The target was a bacterial DUF6883 domain-containing protein, possibly a single domain of a longer chain. Its site spanned helical residues (K15, Y19, R29, H30, K31, R33, V34, S37), a strand surface including E67, R74, V76, T93 and Y109, and loops carrying L26, R27, F71 and L111 to R114.

Target sequence: MRLPNGENAIVDIRKLTEYCLNFDDLRGRHKARVFASALGITVANAAEFREQLLHVAATTESAVVGESDAFGQRYVIDFSWTTAEGTAPIRSTWIVLTDEENPRLTSCYVLKRRQDA

The starting minibinder, 90 residues long: DEEEEKDAKIALKVVAKEVKEKVKKNKSIIEEKGIDVDNLTKEDVIFLVRKLLGNDPDGFSGHDLEYLFYLGGPKMVLKFFRKALKEALQ

The two are predicted to dock like this:
């Protein structure tokens, strides 16, 4: 499916620089390690990655309905990304808050290819 | 690989501690949901994370927990949460 209102998606760059790509964040450093090793994505190129996430949110047809509760409806978008370091699938997670209409990035991480074996 | 598992354990310790503190303040959630701490399941842990750690944009979600299960394996993840829940219910 399309991400609802995906053309108006919100990616706060601090979600990337302070969480998903942050080697000093105890809850997110496992994500940051794999981003760096598999794709060379770090805080240094977070702005370019943010633009890719916005593009994916606006154009995907493969969004999956995820968890929901009183706070909102979550969605998952998996997409492949190629950098100088390699190619890997990325899972991005989004929420549409109950009182809002536009999806917000909540998290993202690399899905390792070793799962295919 | 070993470094990925070490980082997953760090995140698990933080998340399990947060769940422990929330359960201490709302112990009835264990009985109301029918969670058997001695036979804790992946689904039980996903439910607790969803309900207790919130759904705000910065919150740890069930999808984030799935990734920890992937990196660390179900045995390790369930061990951390079983310990946390037993401590919360003492």
């Amino acid at each position: 499916m399309r991400l609802p209102n995906g053309e108006n998606a919100i990616v706060d760059i601090r979600k990337l620089t302070e969480y998903c790509l942050n080697f000093d964040d105890l809850r997110g450093r496992h994500k940051a390690r794999v981003f760096a090793s598999a794709l060379g994505i770090t805080v240094a190129n977070a702005a370019e990655f943010r633009e890719q996430l916005l593009h994916v949110a606006a154009t995907t047809e493969s969004a999956v309905v995820g968890e929901s509760d009183a706070f909102g409806q979550r969605y998952v978008i998996d997409f492949s990304w190629t950098t100088a370091e390699g190619t890997a699938p990325i899972r991005s997670t989004w929420i549409v808050l109950t009182d809002e209409e536009n999806p917000r990035l909540t998290s993202c991480y690399v899905l390792k290819r070793r799962q295919d074996a | 690989d070993e470094e990925e598992e070490k980082d997953a354990k760090i995140a698990l310790k933080v998340v399990a501690k947060e769940v422990k503190e929330k359960v201490k303040k709302n112990k009835s959630i264990i009985e109301e949901k029918g969670i058997d701490v001695d036979n804790l399941t992946k689904e039980d842990v996903i439910f607790l994370v969803r309900k207790l750690l919130g759904n705000d944009p910065d919150g740890f979600s069930g999808h984030d927990l799935e990734y920890l299960f992937y990196l660390g394996g179900p045995k390790m993840v369930l061990k951390f949460f079983r310990k946390a829940l037993k401590e919360a219910l003492q």

All structures and binding effects here were model predictions, and experiments might show something different. Each round made replacements in the binder and compared the result with the template, meaning the best design up to that point.

The first round combined D1E, D7I and F60M, which weakened predicted affinity. The replacements lengthened the N-terminal acid, removed a charge from helix 1 and swapped a loop aromatic for methionine. Neither the start nor the variant had a reliable pose, so there were no contacts to explain the difference. The start remained the template.

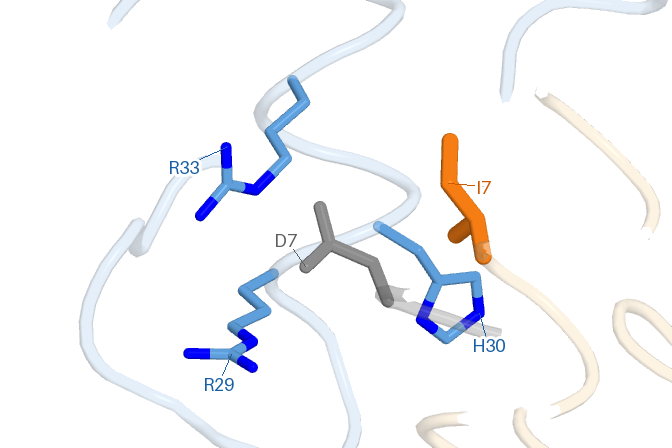
D7I near target R29, H30 and R33, with the old side chain gray, the new one orange and target residues blue. Dashes in these pictures mark polar contacts in a single prediction; the description keeps to bonds found in a majority of the models.

Following E4K, G62A and L68D, the binder was expected to bind less tightly. These reversed a charge in helix 1 and gave helix 4 a methyl group and an acid. Again the model could not place the binder with confidence, and the loss could not be assigned to any one replacement. All three were dropped.

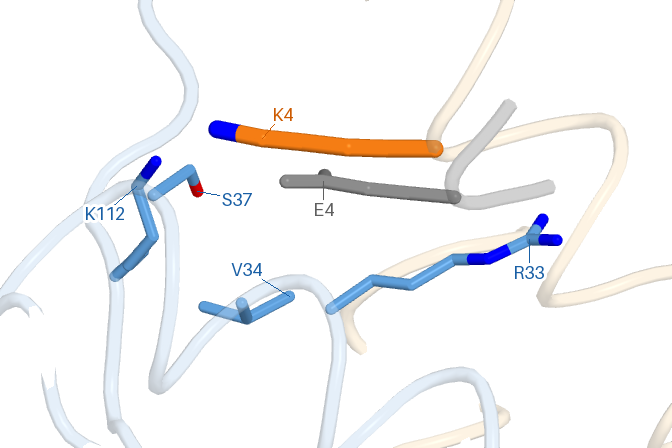
E4K beside target R33, V34, S37 and K112.

Next came Y70L, and the predicted call was enhanced binding. The design now had a credible pose, with L70 in helix 4 just grazing target L111, K112 and R114. Such light contact hardly explained the gain, though a smaller side chain may have let the helix settle against that loop. Y70L went into the template.

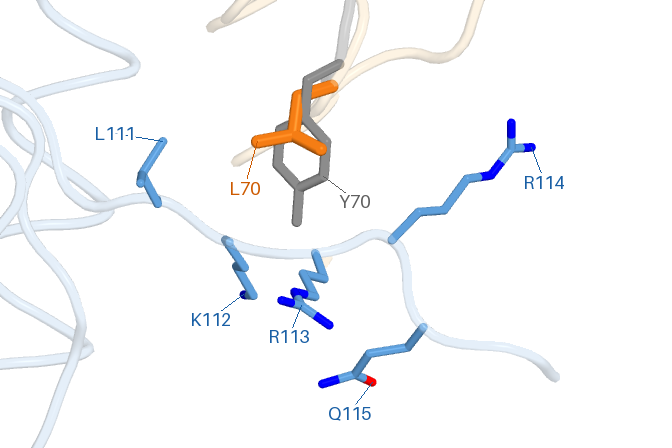
Y70L next to the target stretch from L111 to Q115.

A11R sharply weakened predicted affinity. A11, in helix 1, had rested against target R27, and with arginine there the pose became uncertain. A long, positive side chain probably fitted badly where a methyl group had sat against another arginine. Alanine stayed.

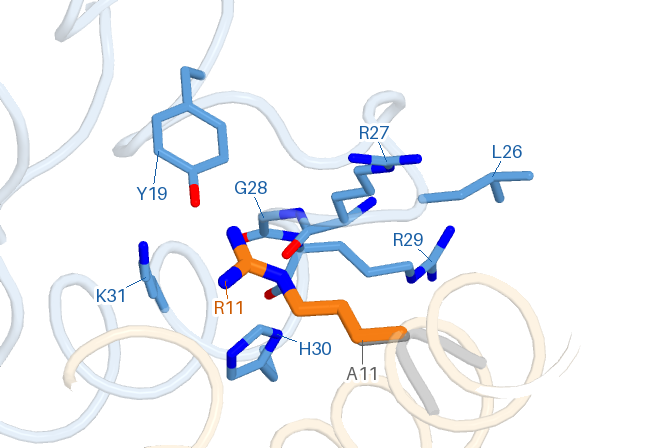
A11R laid onto the earlier design's pose, with target Y19 and L26 to K31.

With D56H, the binder was expected to bind about as tightly as the template. Both aspartate and histidine at this loop position leaned on target F71, suggesting that the contact did not depend on a negative charge. The template kept D56.

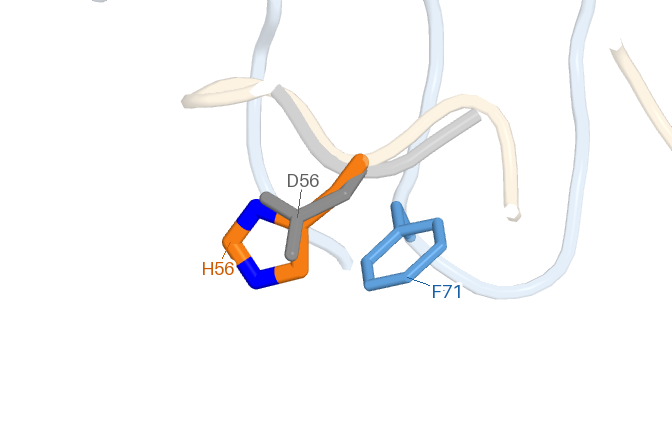
D56H beside target F71.

For I10E, H63Y and Y67N together, the predicted call was stronger binding. In helix 4, H63 had packed against target T93 and made a backbone hydrogen bond to Y109. Y63 kept both, reached target R74 and V76, and hydrogen-bonded to the backbone of E67, a good use of a longer ring with a hydroxyl tip.

N67 gave up the old tyrosine's packing on target H30, K31 and V110 and its bond to the V110 backbone, but stayed against Y109 and hydrogen-bonded to H30. E10 only brushed target L26 and R29, where isoleucine had packed, while binder L70 gained a backbone-to-backbone bond with target R114. The credit could not be divided, and all three replacements were carried forward.

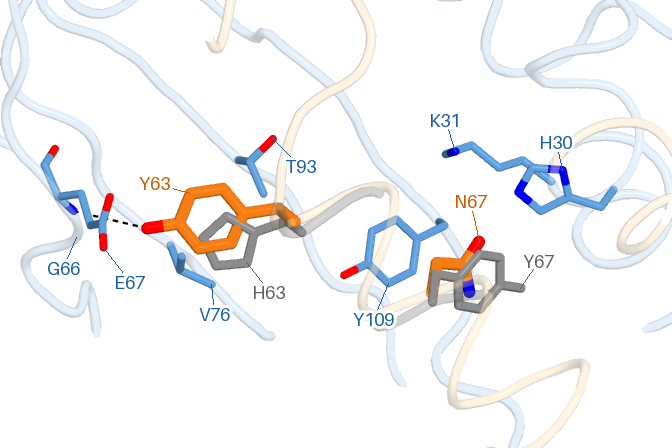
H63Y and Y67N among target H30, K31, G66, E67, V76, T93 and Y109.

L71K cut predicted affinity severely. L71, in helix 4, had lain against target H30 and K112, and the lysine variant had no dependable pose. The likely problem was trading a compact hydrophobic contact for a positive charge beside a target lysine. The replacement was discarded.

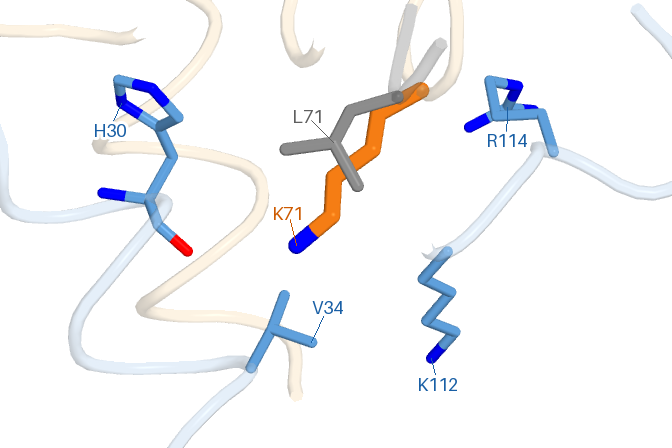
L71K laid onto the earlier design's pose, near target H30, V34, K112 and R114.

Following E5Q, N67F and L71Y, the binder was expected to bind far less tightly. E5 had only grazed target R114, whereas N67 and L71 both contacted target H30. The pose was no longer trustworthy. Phenylalanine could not supply the asparagine's hydrogen bond, and two rings may have crowded this spot, but neither explanation was tested separately. The template stood.

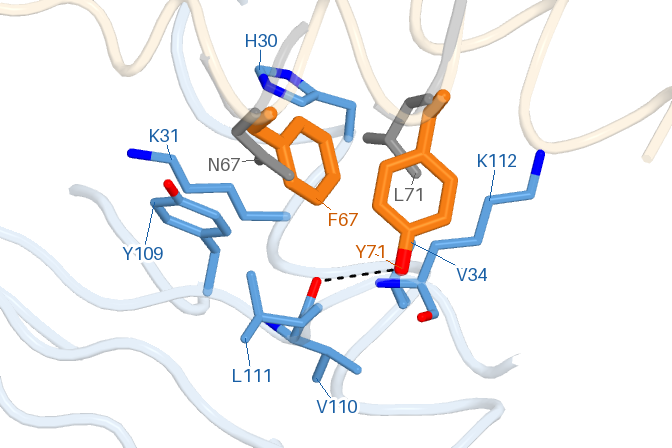
N67F and L71Y with target H30, K31, V34 and Y109 to K112.

On N67H alone, the predicted call was reduced binding. Histidine kept the hydrogen bond to target H30 and the contact with Y109, and added packing on H30 and K31 and a bond to the V110 backbone. Elsewhere, though, binder A11 came off target R27, L70 lost its backbone bond to R114, and L71 lost K112. The ring seemed to buy local contacts by shifting the rest of the interface, so N67 was retained.

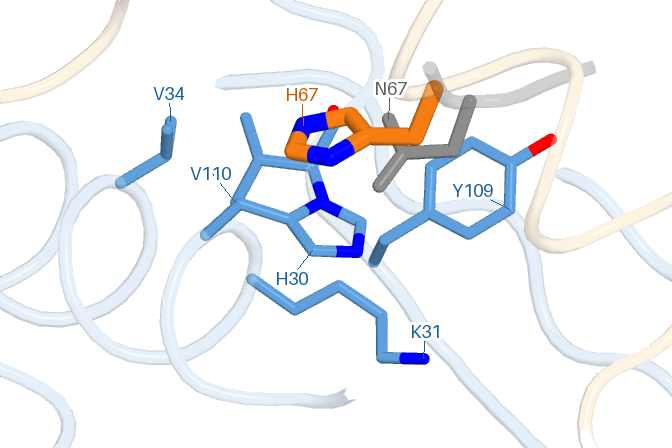
N67H with target H30, K31, V34, Y109 and V110.

E10I, E18D and G72L together improved predicted affinity. Restoring isoleucine at position 10 turned a glancing contact into packing on target L26, a natural partner for a hydrophobic side chain. The shorter D18 preserved the salt bridge with target R27. G72 had barely reached target R114, but L72 made a backbone hydrogen bond to it, and binder E4 gained a hydrogen bond to target S37. No replacement was isolated, and the set became the new template.

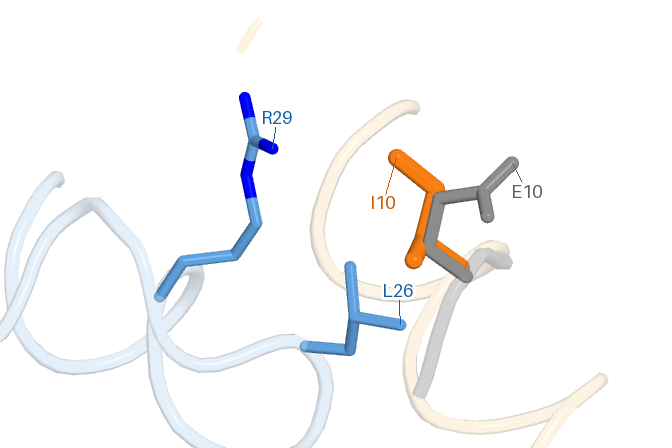
E10I beside target L26 and R29.

After D7T, the binder was expected to hold the target less tightly. D7, in helix 1, had packed against target R29, H30 and R33 and formed salt bridges with both arginines. Threonine still touched R29 and H30 but lost R33 and the charge pairing. A new hydrogen bond from binder D64 to target Y19 apparently did not compensate, and aspartate stayed.

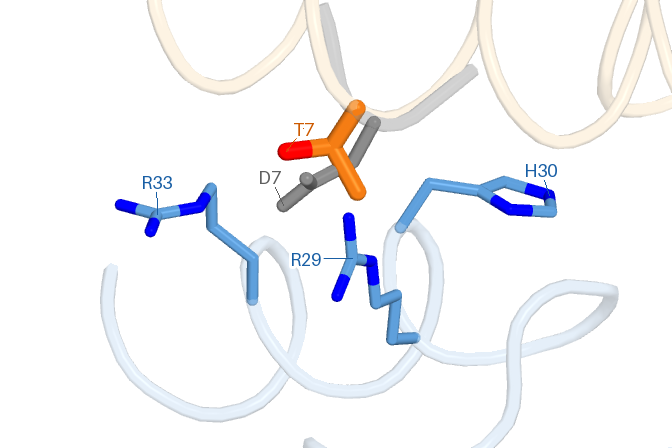
D7T facing target R29, H30 and R33.

For F60Q, the predicted call was a large drop in binding. The binder's loop phenylalanine had packed against target R27, and the glutamine variant could not be placed reliably. An aromatic face can lie along an arginine side chain and may also support its own loop, jobs that a flexible amide would probably do less well. F60 was kept.

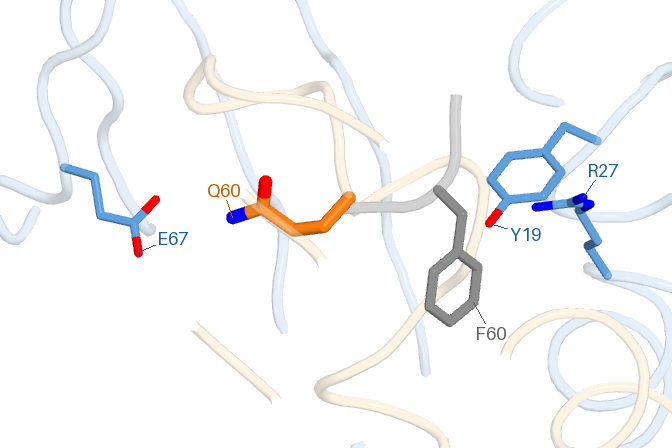
F60Q laid onto the earlier design's pose, with target Y19, R27 and E67.

I46V raised predicted affinity. Neither side chain at this helix 3 position made a consistent contact with the target. Elsewhere, binder I10 picked up target R29, and binder D64 hydrogen-bonded to target Y19. Removing a methyl group may have adjusted the binder's own packing, but the contacts offered no direct explanation. V46 joined the template.

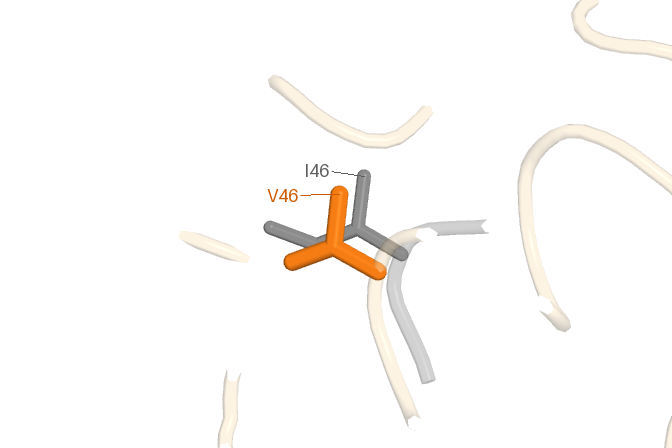
I46V, with no target residue close enough to be drawn.

Following A8V, the binder was expected to bind much less tightly. Valine packed on target H30 just as alanine had, but binder N67 and L68 both lost their contacts with that histidine, and I10 lost target R29. The branched side chain probably acted as a wedge where helices 1 and 4 met around H30. The template kept alanine.

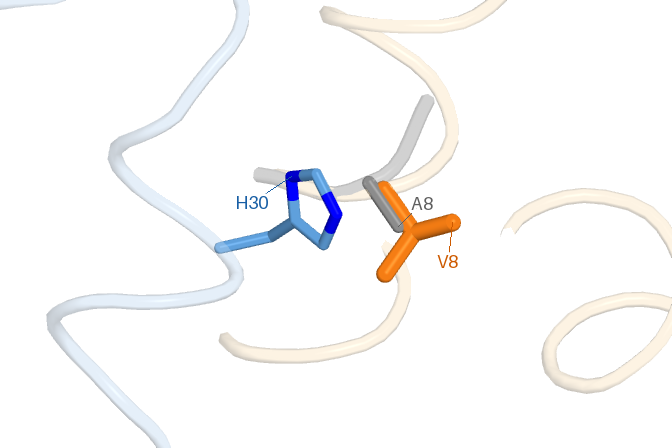
A8V against target H30.

With D7T, L71A and L72I combined, the predicted call was greatly reduced binding. T7 hydrogen-bonded to target H30, as did the backbone of binder E4, but the salt bridges to R29 and R33 were gone. A71 still touched target H30 but no longer reached K112, and I72 lacked the backbone bond to R114. Binder N67 and L68 also lost H30, and N55 lost its hydrogen bond to target E67. D7T alone had cost less on an earlier template, hinting that the helix 4 replacements added to the damage. None was adopted.

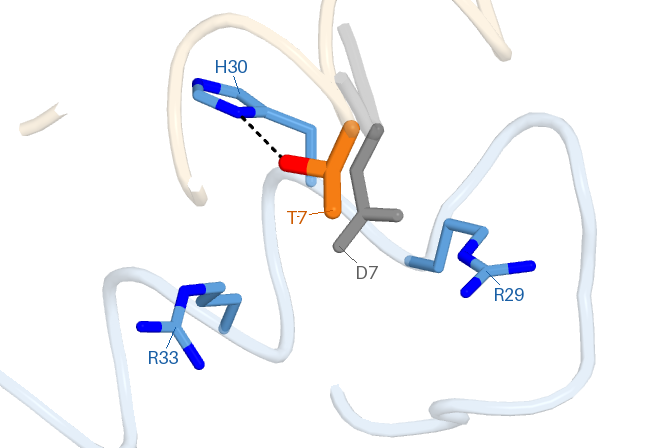
D7T with target R29, H30 and R33.

E5D, D58F and L71V lowered predicted affinity steeply. D5 lost the faint contact with target R114. F58 exchanged the aspartate's salt bridge with target K15 for packing on target D12, an unpromising partner for a nonpolar ring. V71 left target H30 and K112 and only skimmed R114.

Binder V15 gained packing on target R27 and D56 a backbone bond to K15. Against that, binder E4 lost target R33 and S37, I10 lost R29, and R50 came close to the like-charged target R74. With several plausible causes, the blame could not be divided, and the template was unchanged.

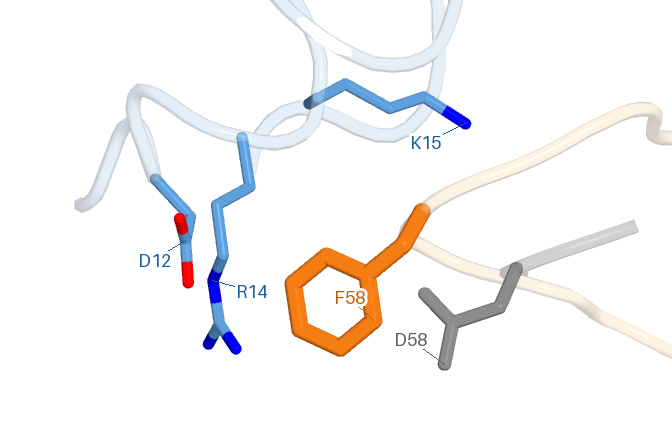
D58F near target D12, R14 and K15.

Following D1E alone, the binder was expected to bind far less tightly. The N-terminal residue went from brushing target K112 to brushing Q115, and binder I10 lost its packing on target R29. These small shifts did not account for so large a loss. D1 stayed.

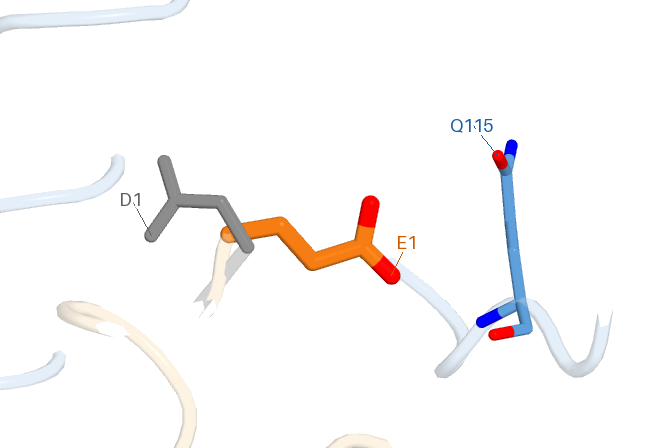
D1E near target Q115.

The best design overall was the template established by I46V. It carried E18D, I46V, H63Y, Y67N, Y70L and G72L, with position 10 back at its original isoleucine. It had a confidently modelled interface and was predicted to bind far better than the start.

Its sequence: DEEEEKDAKIALKVVAKDVKEKVKKNKSIIEEKGIDVDNLTKEDVVFLVRKLLGNDPDGFSGYDLENLFLLLGPKMVLKFFRKALKEALQ

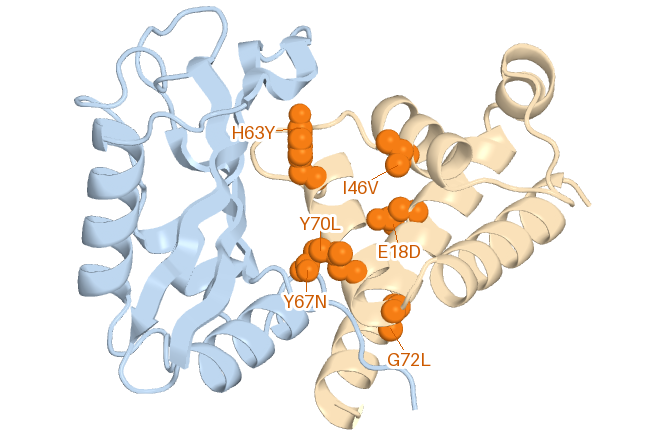
The final complex, with the target pale blue, the binder pale orange and side chains that differ from the start shown as orange spheres.

The predictions favored acids facing the target's basic residues. The clearest case was binder D7 between target R29 and R33. The final model also paired binder E4 with K112, D18 with R27, D58 with K15 and D64 with K31, although those pairs were not tested individually.

Around target H30, they favored a close fit: alanine at binder position 8, a small hydrogen-bonding asparagine at 67, and leucines at 68 and 71. Every variant that replaced L71 fared much worse, though only lysine was tried alone. Target L26 and R27 were covered by binder I10, A11 and V14, and F60 was worth keeping even though it was not among the final contacts.

On the target's strands, the favored design placed Y63 against V76 and T93 with a hydrogen bond to the E67 backbone, supported by binder R50 and N55, while P57 covered target F71 and I95. Binder L70 and L72 held target R114 through backbone hydrogen bonds. The predictions argued against extra bulk at binder positions 8, 11 and 67, positive charges beside the target's arginines and lysines, and removing the acid at 7. They also favored V46 and D1, for reasons the contacts did not reveal.